The target is the metal-sulfur cluster biosynthetic enzyme from Mucilaginibacter.

Target sequence: MHSFDITDPDTYIEMEAWERLRSIIDPELHVNIIDLGLVYTIRANSALRMLVVVMTLSSPSCPVGEAILQGVANCLEARFADYKTDVQLTWEPVWGFDNITEEGKKQLWG

Starting binder sequence: SREREIKRAIREMKTSIRKMKSTIRQLKAVEPGSKTAQLLETLLIAYAMMLGKYYRQLVKALQ

This is the structural model for those sequences.
Amino acid sequence: MHSFDITDPDTYIEMEAWERLRSIIDPELHVNIIDLGLVYTIRANSALRMLVVVMTLSSPSCPVGEAILQGVANCLEARFADYKTDVQLTWEPVWGFDNITEEGKKQLWG
Amino acid sequence: SREREIKRAIREMKTSIRKMKSTIRQLKAVEPGSKTAQLLETLLIAYAMMLGKYYRQLVKALQ
């Protein structure tokens, strides 16, 4: 059975989470993490009241990486107070220039 | 103010240069073509773009 995605509460929560994470700025590159392409997936499970964010960082030696991950969790928990947010760091696929959106490239170049 | 813009541009240029130097040192220590090298090359490109942006901001503020 195929679902009605536009009526799916998980889809609405995921869409809002994608937008909310635009408020999280990478302090090294000064561009939001969505436009840097650092967020790979966001999955909501409204039955379990859970959000899972799979994302990477711009450098494995980035000293502010833990703060970014915590900022993502804090951002979504502030909006979805009855949800637990699990932020999963991954290094695969390797973050590359093609992950950066056209808007992200525009902001890097100015 | 004009002076505030000049100071910020210089500060950001210095920061970008420091990050580029650090990234280059890390690239020299890793295997060419590795996944780590690919990530560092992306970061180096990003810092270089930011340096150019702040340089243009400085030139504009000095006019």

All structures and binding effects described here are computed predictions rather than measurements.

## Step 1: Positions 46 and 56

What do the binder substitutions A46->R/R56->Y do?

Result: Predicted affinity decreases sharply, and the variant has no reliable pose. In the parent sequence, A46 sits against target L29 and L108, while R56 hydrogen-bonds to the backbone of target W109. A long, charged arginine may fit poorly between those leucines, though either substitution could be responsible.

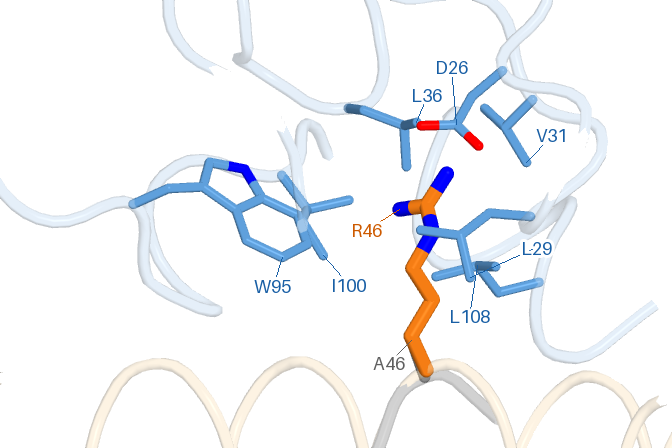
A46->R overlaid on the parent pose near target L29, W95 and L108, with the old side chain gray, the new one orange and target residues blue. Only one of the repeated predictions is pictured each time, with dashes for its possible hydrogen bonds; the discussion ignores those that don't recur across predictions.

## Step 2: Four polar side chains

How does Q26->N/T42->K/I45->S/M50->N fare?

Result: It comes out far behind in the prediction, with no dependable placement. Binder Q26 has no steady contact to lose, but T42 and I45 both touch target F97, and M50 meets target L29, H30 and L108. Together, the replacements probably cover this largely hydrophobic surface poorly.

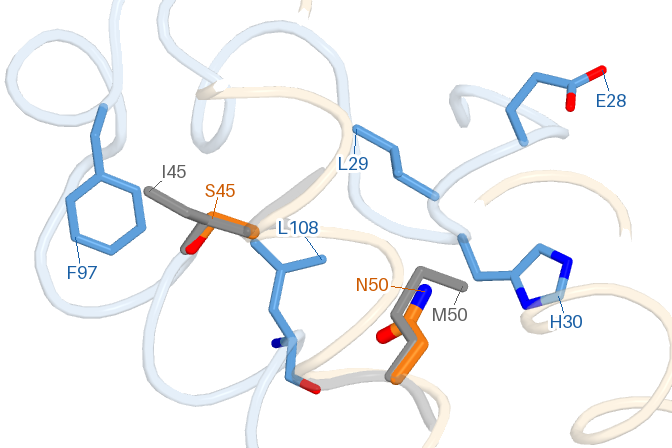
M50->N and I45->S overlaid on the parent pose near target L29, H30, F97 and L108.

## Step 3: Lysine at 49

What happens with M49->K?

Result: Predicted affinity falls steeply, and no convincing pose emerges. Binder M49 lies among target F97, K105, L108 and W109. Lysine is similarly long, but likely pays for bringing a positive charge into greasy surroundings beside another lysine.

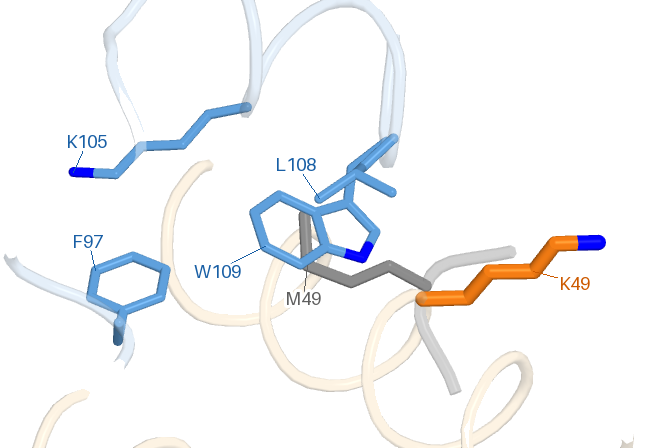
M49->K with target F97, K105, L108 and W109.

## Step 4: Isoleucine at 49

And what about M49->I?

Result: This variant also lands far behind in the prediction, without a trustworthy pose. Hydrophobicity alone seems insufficient here. Isoleucine branches next to the backbone and may not fit where the flexible methionine does.

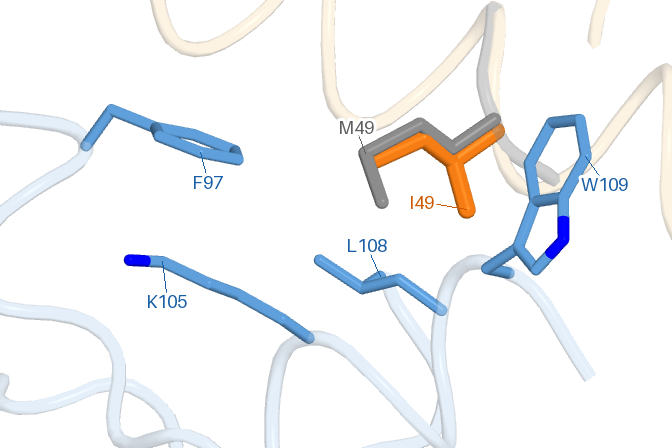
M49->I overlaid on the parent pose near target F97, K105, L108 and W109.

## Step 5: Positions 39 and 46

What is the effect of L39->Q/A46->I?

Result: Predicted affinity increases, and this becomes the parent sequence. Binder Q39 keeps leucine's contacts with target P60 and W91, and its amide adds hydrogen bonds to the backbone of target L57 and S58. Binder I46 reaches target W95, F97, L108 and W109, where alanine touched only L29 and L108. Either gain could outweigh binder T42's lost hydrogen bond to target F97.

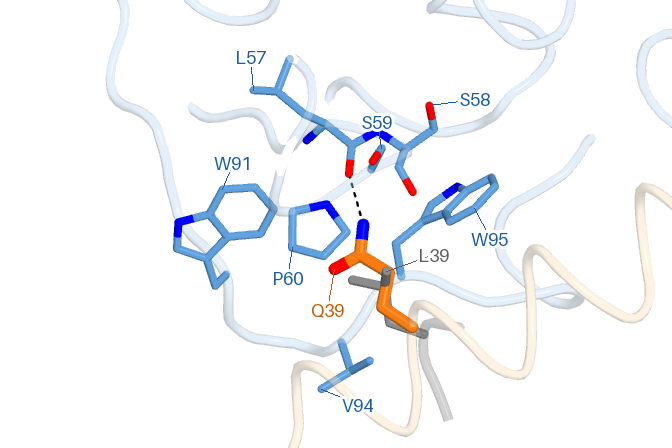
L39->Q with target L57, S58, P60 and W91.

## Step 6: Positions 40 and 43

How does L40->I/L43->Y compare with the new parent sequence?

Result: It trails by a wide margin in the prediction. Binder position 40 loses its contact with target P60. Binder Y43 hydrogen-bonds to the backbone of target S58 and S59, but gives up leucine's packing against target L29 and W95. The new bonds apparently do not compensate for the lost nonpolar contacts.

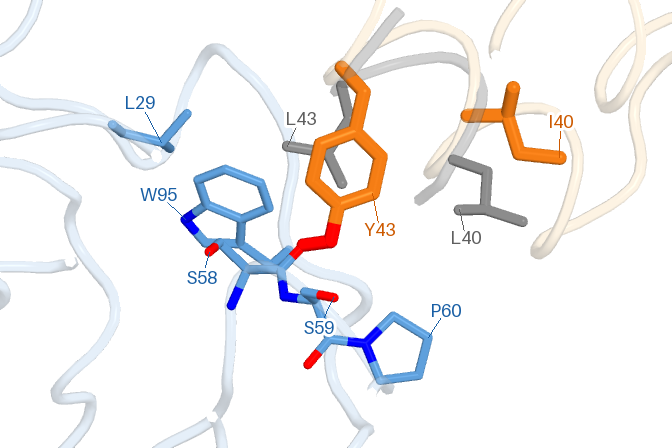
L43->Y and L40->I with target L29, S58, S59, P60 and W95.

## Step 7: Histidine at 47

What does Y47->H change?

Result: The variant comes out ahead in the prediction and is carried forward. Binder Y47 rested on target L29, whereas the smaller histidine touches and hydrogen-bonds to target E28. Binder L43 now reaches that glutamate too. Giving the acidic side chain a well-placed donor plausibly explains the gain.

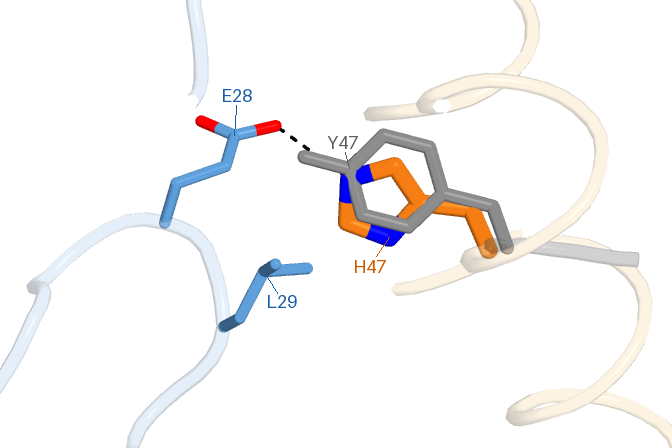
Y47->H with target E28 and L29.

## Step 8: Aromatics at 38 and 45

What follows from Q38->F/I45->Y?

Result: Predicted affinity decreases. Binder F38 settles on target V94, which glutamine only grazed, and Y45 retains isoleucine's contact with target F97. However, binder L43 and H47 both lose hold of target E28. The larger rings may shift the helix away from that glutamate.

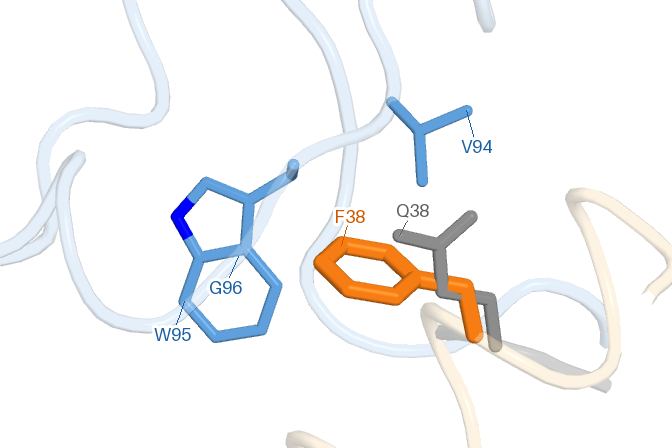
Q38->F with target V94, W95 and G96.

## Step 9: Lysine at 29

Does the binder substitution A29->K matter?

Result: Predicted affinity is essentially unchanged, and the parent sequence stays. Neither side chain makes steady contact with the target, so the added charge probably just faces solvent.

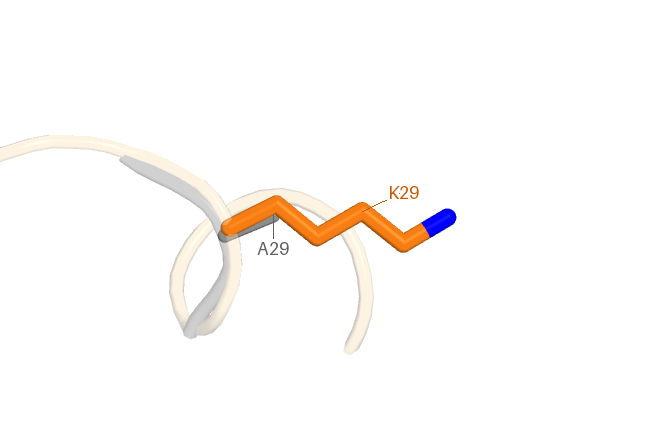
A29->K, with no target residue near enough to draw.

## Step 10: Positions 12, 26, 41 and 59

How does E12->D/Q26->E/E41->M/V59->I perform?

Result: Predicted affinity increases, and all four substitutions are kept. Binder E26 hydrogen-bonds to target S61, as Q26 does in the parent sequence. The other three positions make no steady target contact before or after, so the contacts leave this gain unexplained.

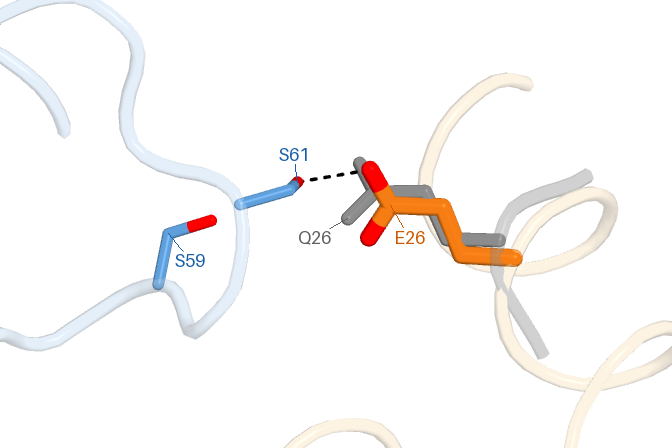
Q26->E with target S59 and S61.

## Step 11: Positions 19 and 49

Where does K19->W/M49->L land?

Result: It finishes ahead in the prediction and becomes the parent sequence. Binder W19 still lies against target E28 but gives up lysine's salt bridge, which therefore seems dispensable in this setting. Binder L49 preserves methionine's contact with target W109. Leucine branches farther from the backbone than isoleucine and favors helices, which may explain why it is tolerated. Neither substitution can be credited alone.

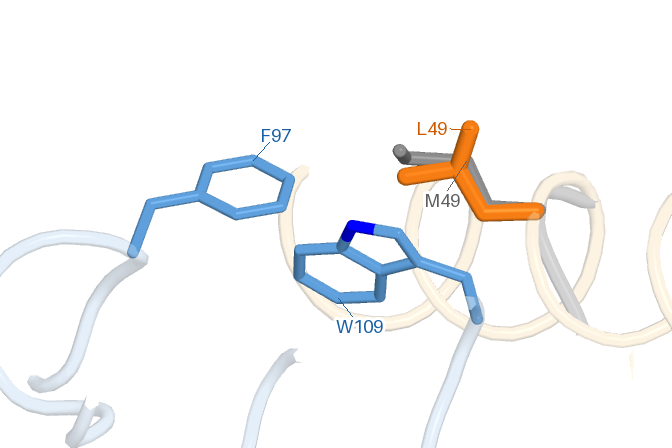
M49->L with target F97 and W109.

## Step 12: Tyrosine at 39

What does Q39->Y do?

Result: Predicted affinity decreases. The tyrosine keeps contact with target P60 and W91, reaches V94 and W95, and hydrogen-bonds to target T56 and the W95 backbone. Yet glutamine's bonds to the backbone of target L57 and S58 vanish, as does binder L40's contact with target P60. Fitting this loop seems to matter more than touching extra residues.

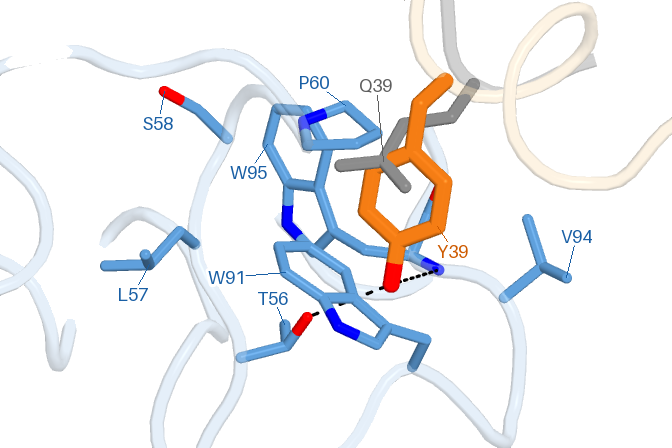
Q39->Y with target T56, L57, S58, P60, W91, V94 and W95.

## Step 13: Tyrosine at 43

How does L43->Y fare by itself?

Result: The drop in predicted affinity is large. Binder Y43 stays against target L29 and S59 and hydrogen-bonds to target E28, while binder H47 loses its own bond to that glutamate. The pose differs from step 6, but both outcomes suggest that tyrosine is too bulky for leucine's place.

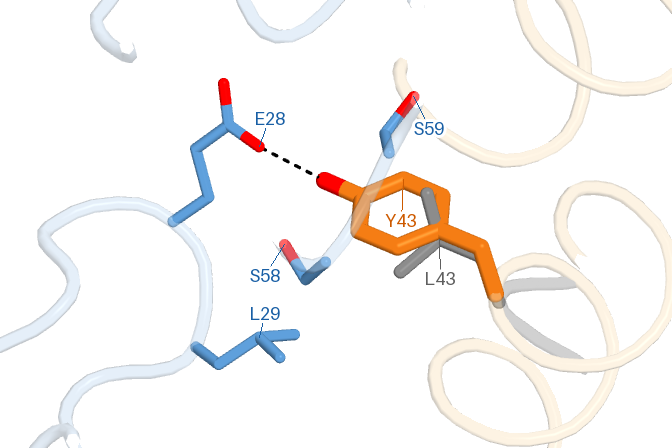
L43->Y with target E28, L29, S58 and S59.

## Step 14: Positions 49 and 50

What comes of L49->S/M50->I?

Result: The pair falls far behind in the prediction. Binder S49 still touches target W109 and gains a hydrogen bond to the target L108 backbone, but offers little nonpolar surface. Binder I50 keeps target L29 and loses L108. Binder I46 also slips off target F97, suggesting that the hydrophobic cluster loosens.

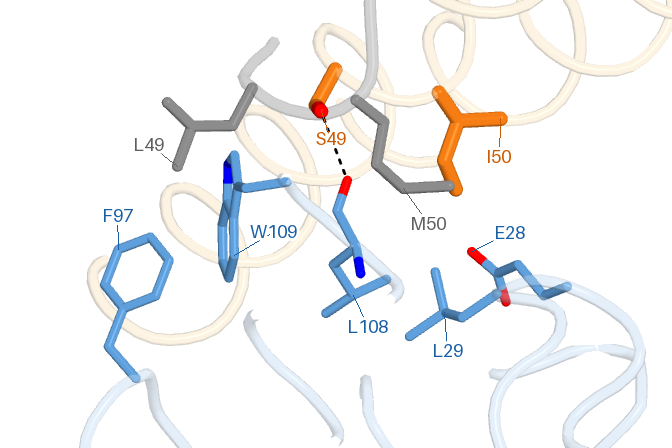
M50->I and L49->S with target E28, L29, F97, L108 and W109.

## Step 15: Serine at 26

What is the effect of E26->S?

Result: The prediction is about level, so E26 stays. The short serine only brushes target S61, where glutamate makes a hydrogen bond. That bond appears to contribute little.

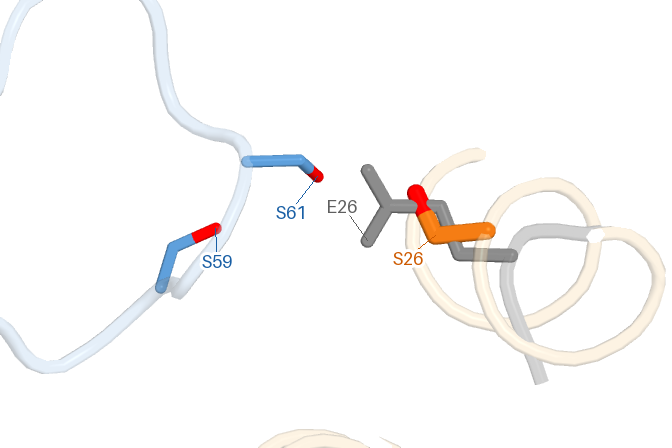
E26->S with target S59 and S61.

## Step 16: Positions 43 and 49

How does L43->I/L49->F compare?

Result: Predicted affinity decreases markedly. Binder I43 trades leucine's contacts with target E28, L29 and S59 for S58 and W95. Binder F49 keeps target W109 and adds F97. Both residues remain hydrophobic, so shape is the likely problem, at either position or both.

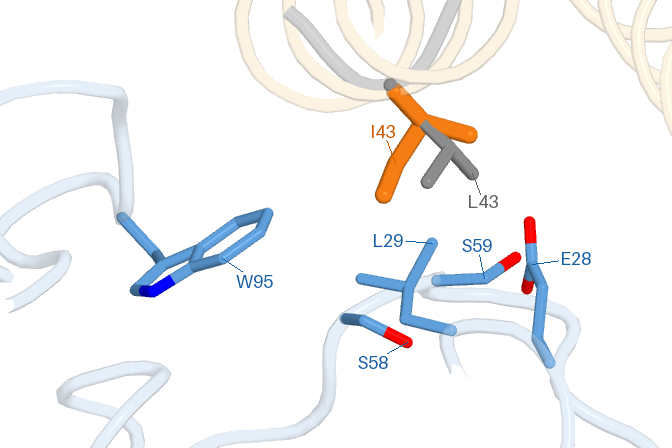
L43->I with target E28, L29, S58, S59 and W95.

## Step 17: Positions 39 and 43

What happens with Q39->Y/L43->I?

Result: This variant comes out far behind in the prediction. Binder Y39 again forfeits the backbone bonds to target L57 and S58, while I43 and M50 both lose target L29. The setback exceeds that of Q39->Y alone, suggesting that isoleucine at 43 carries its own cost.

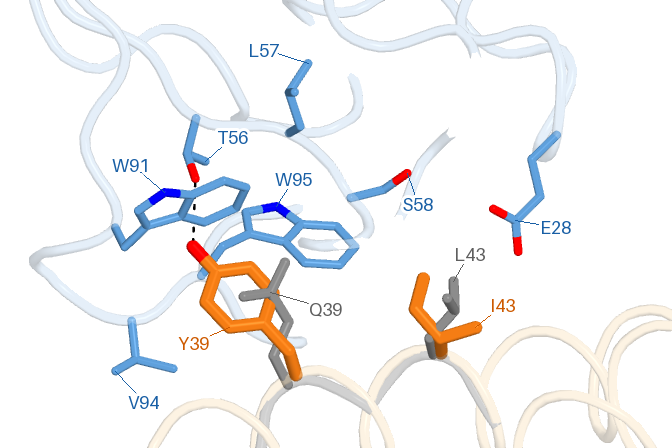
Q39->Y and L43->I with target E28, T56, L57, S58, W91, V94 and W95.

## The final design

The best design is the parent sequence from step 11, which carries the substitutions of steps 5, 7, 10 and 11. It comes out far ahead of the start in the prediction, with a confidently modelled interface.

Final binder sequence: SREREIKRAIRDMKTSIRWMKSTIRELKAVEPGSKTAQQLMTLLIIHALMLGKYYRQLIKALQ

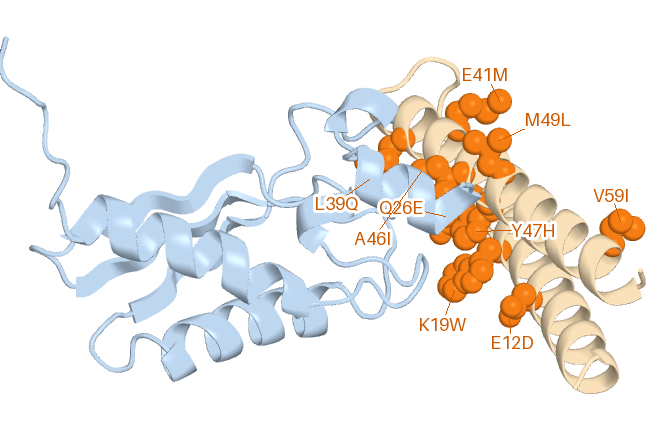
The whole final complex, with the target pale blue, the binder pale orange and side chains that differ from the start as orange spheres.

## What this target wants

The predictions favor a binder whose second helix lays closely fitting hydrophobic side chains across target L29, W95, F97, L108 and W109. Leucine at binder position 43, isoleucine at 45 and 46, leucine or methionine at 49 and methionine at 50 form that core.

Around it, they favor precisely placed hydrogen-bond donors: glutamine at 39 for the backbone of target L57 and S58, and histidine at 47 for target E28. Binder W19 also rests on E28, and L40 on target P60. Binder K35 pairs with target E92, while K53 and R56 reach the backbone of target Q107 and W109, though none of these three is tested alone. Binder positions 26 and 29 appear forgiving.

The predictions disfavor tyrosine at 39 or 43, lysine or isoleucine at 49, and probably isoleucine at 43. Combinations that put charged or small polar residues into the core also fare badly, as does the aromatic pair at 38 and 45. An added contact seems to be a poor trade when it disturbs the core or the hydrogen bonds of binder Q39 and H47.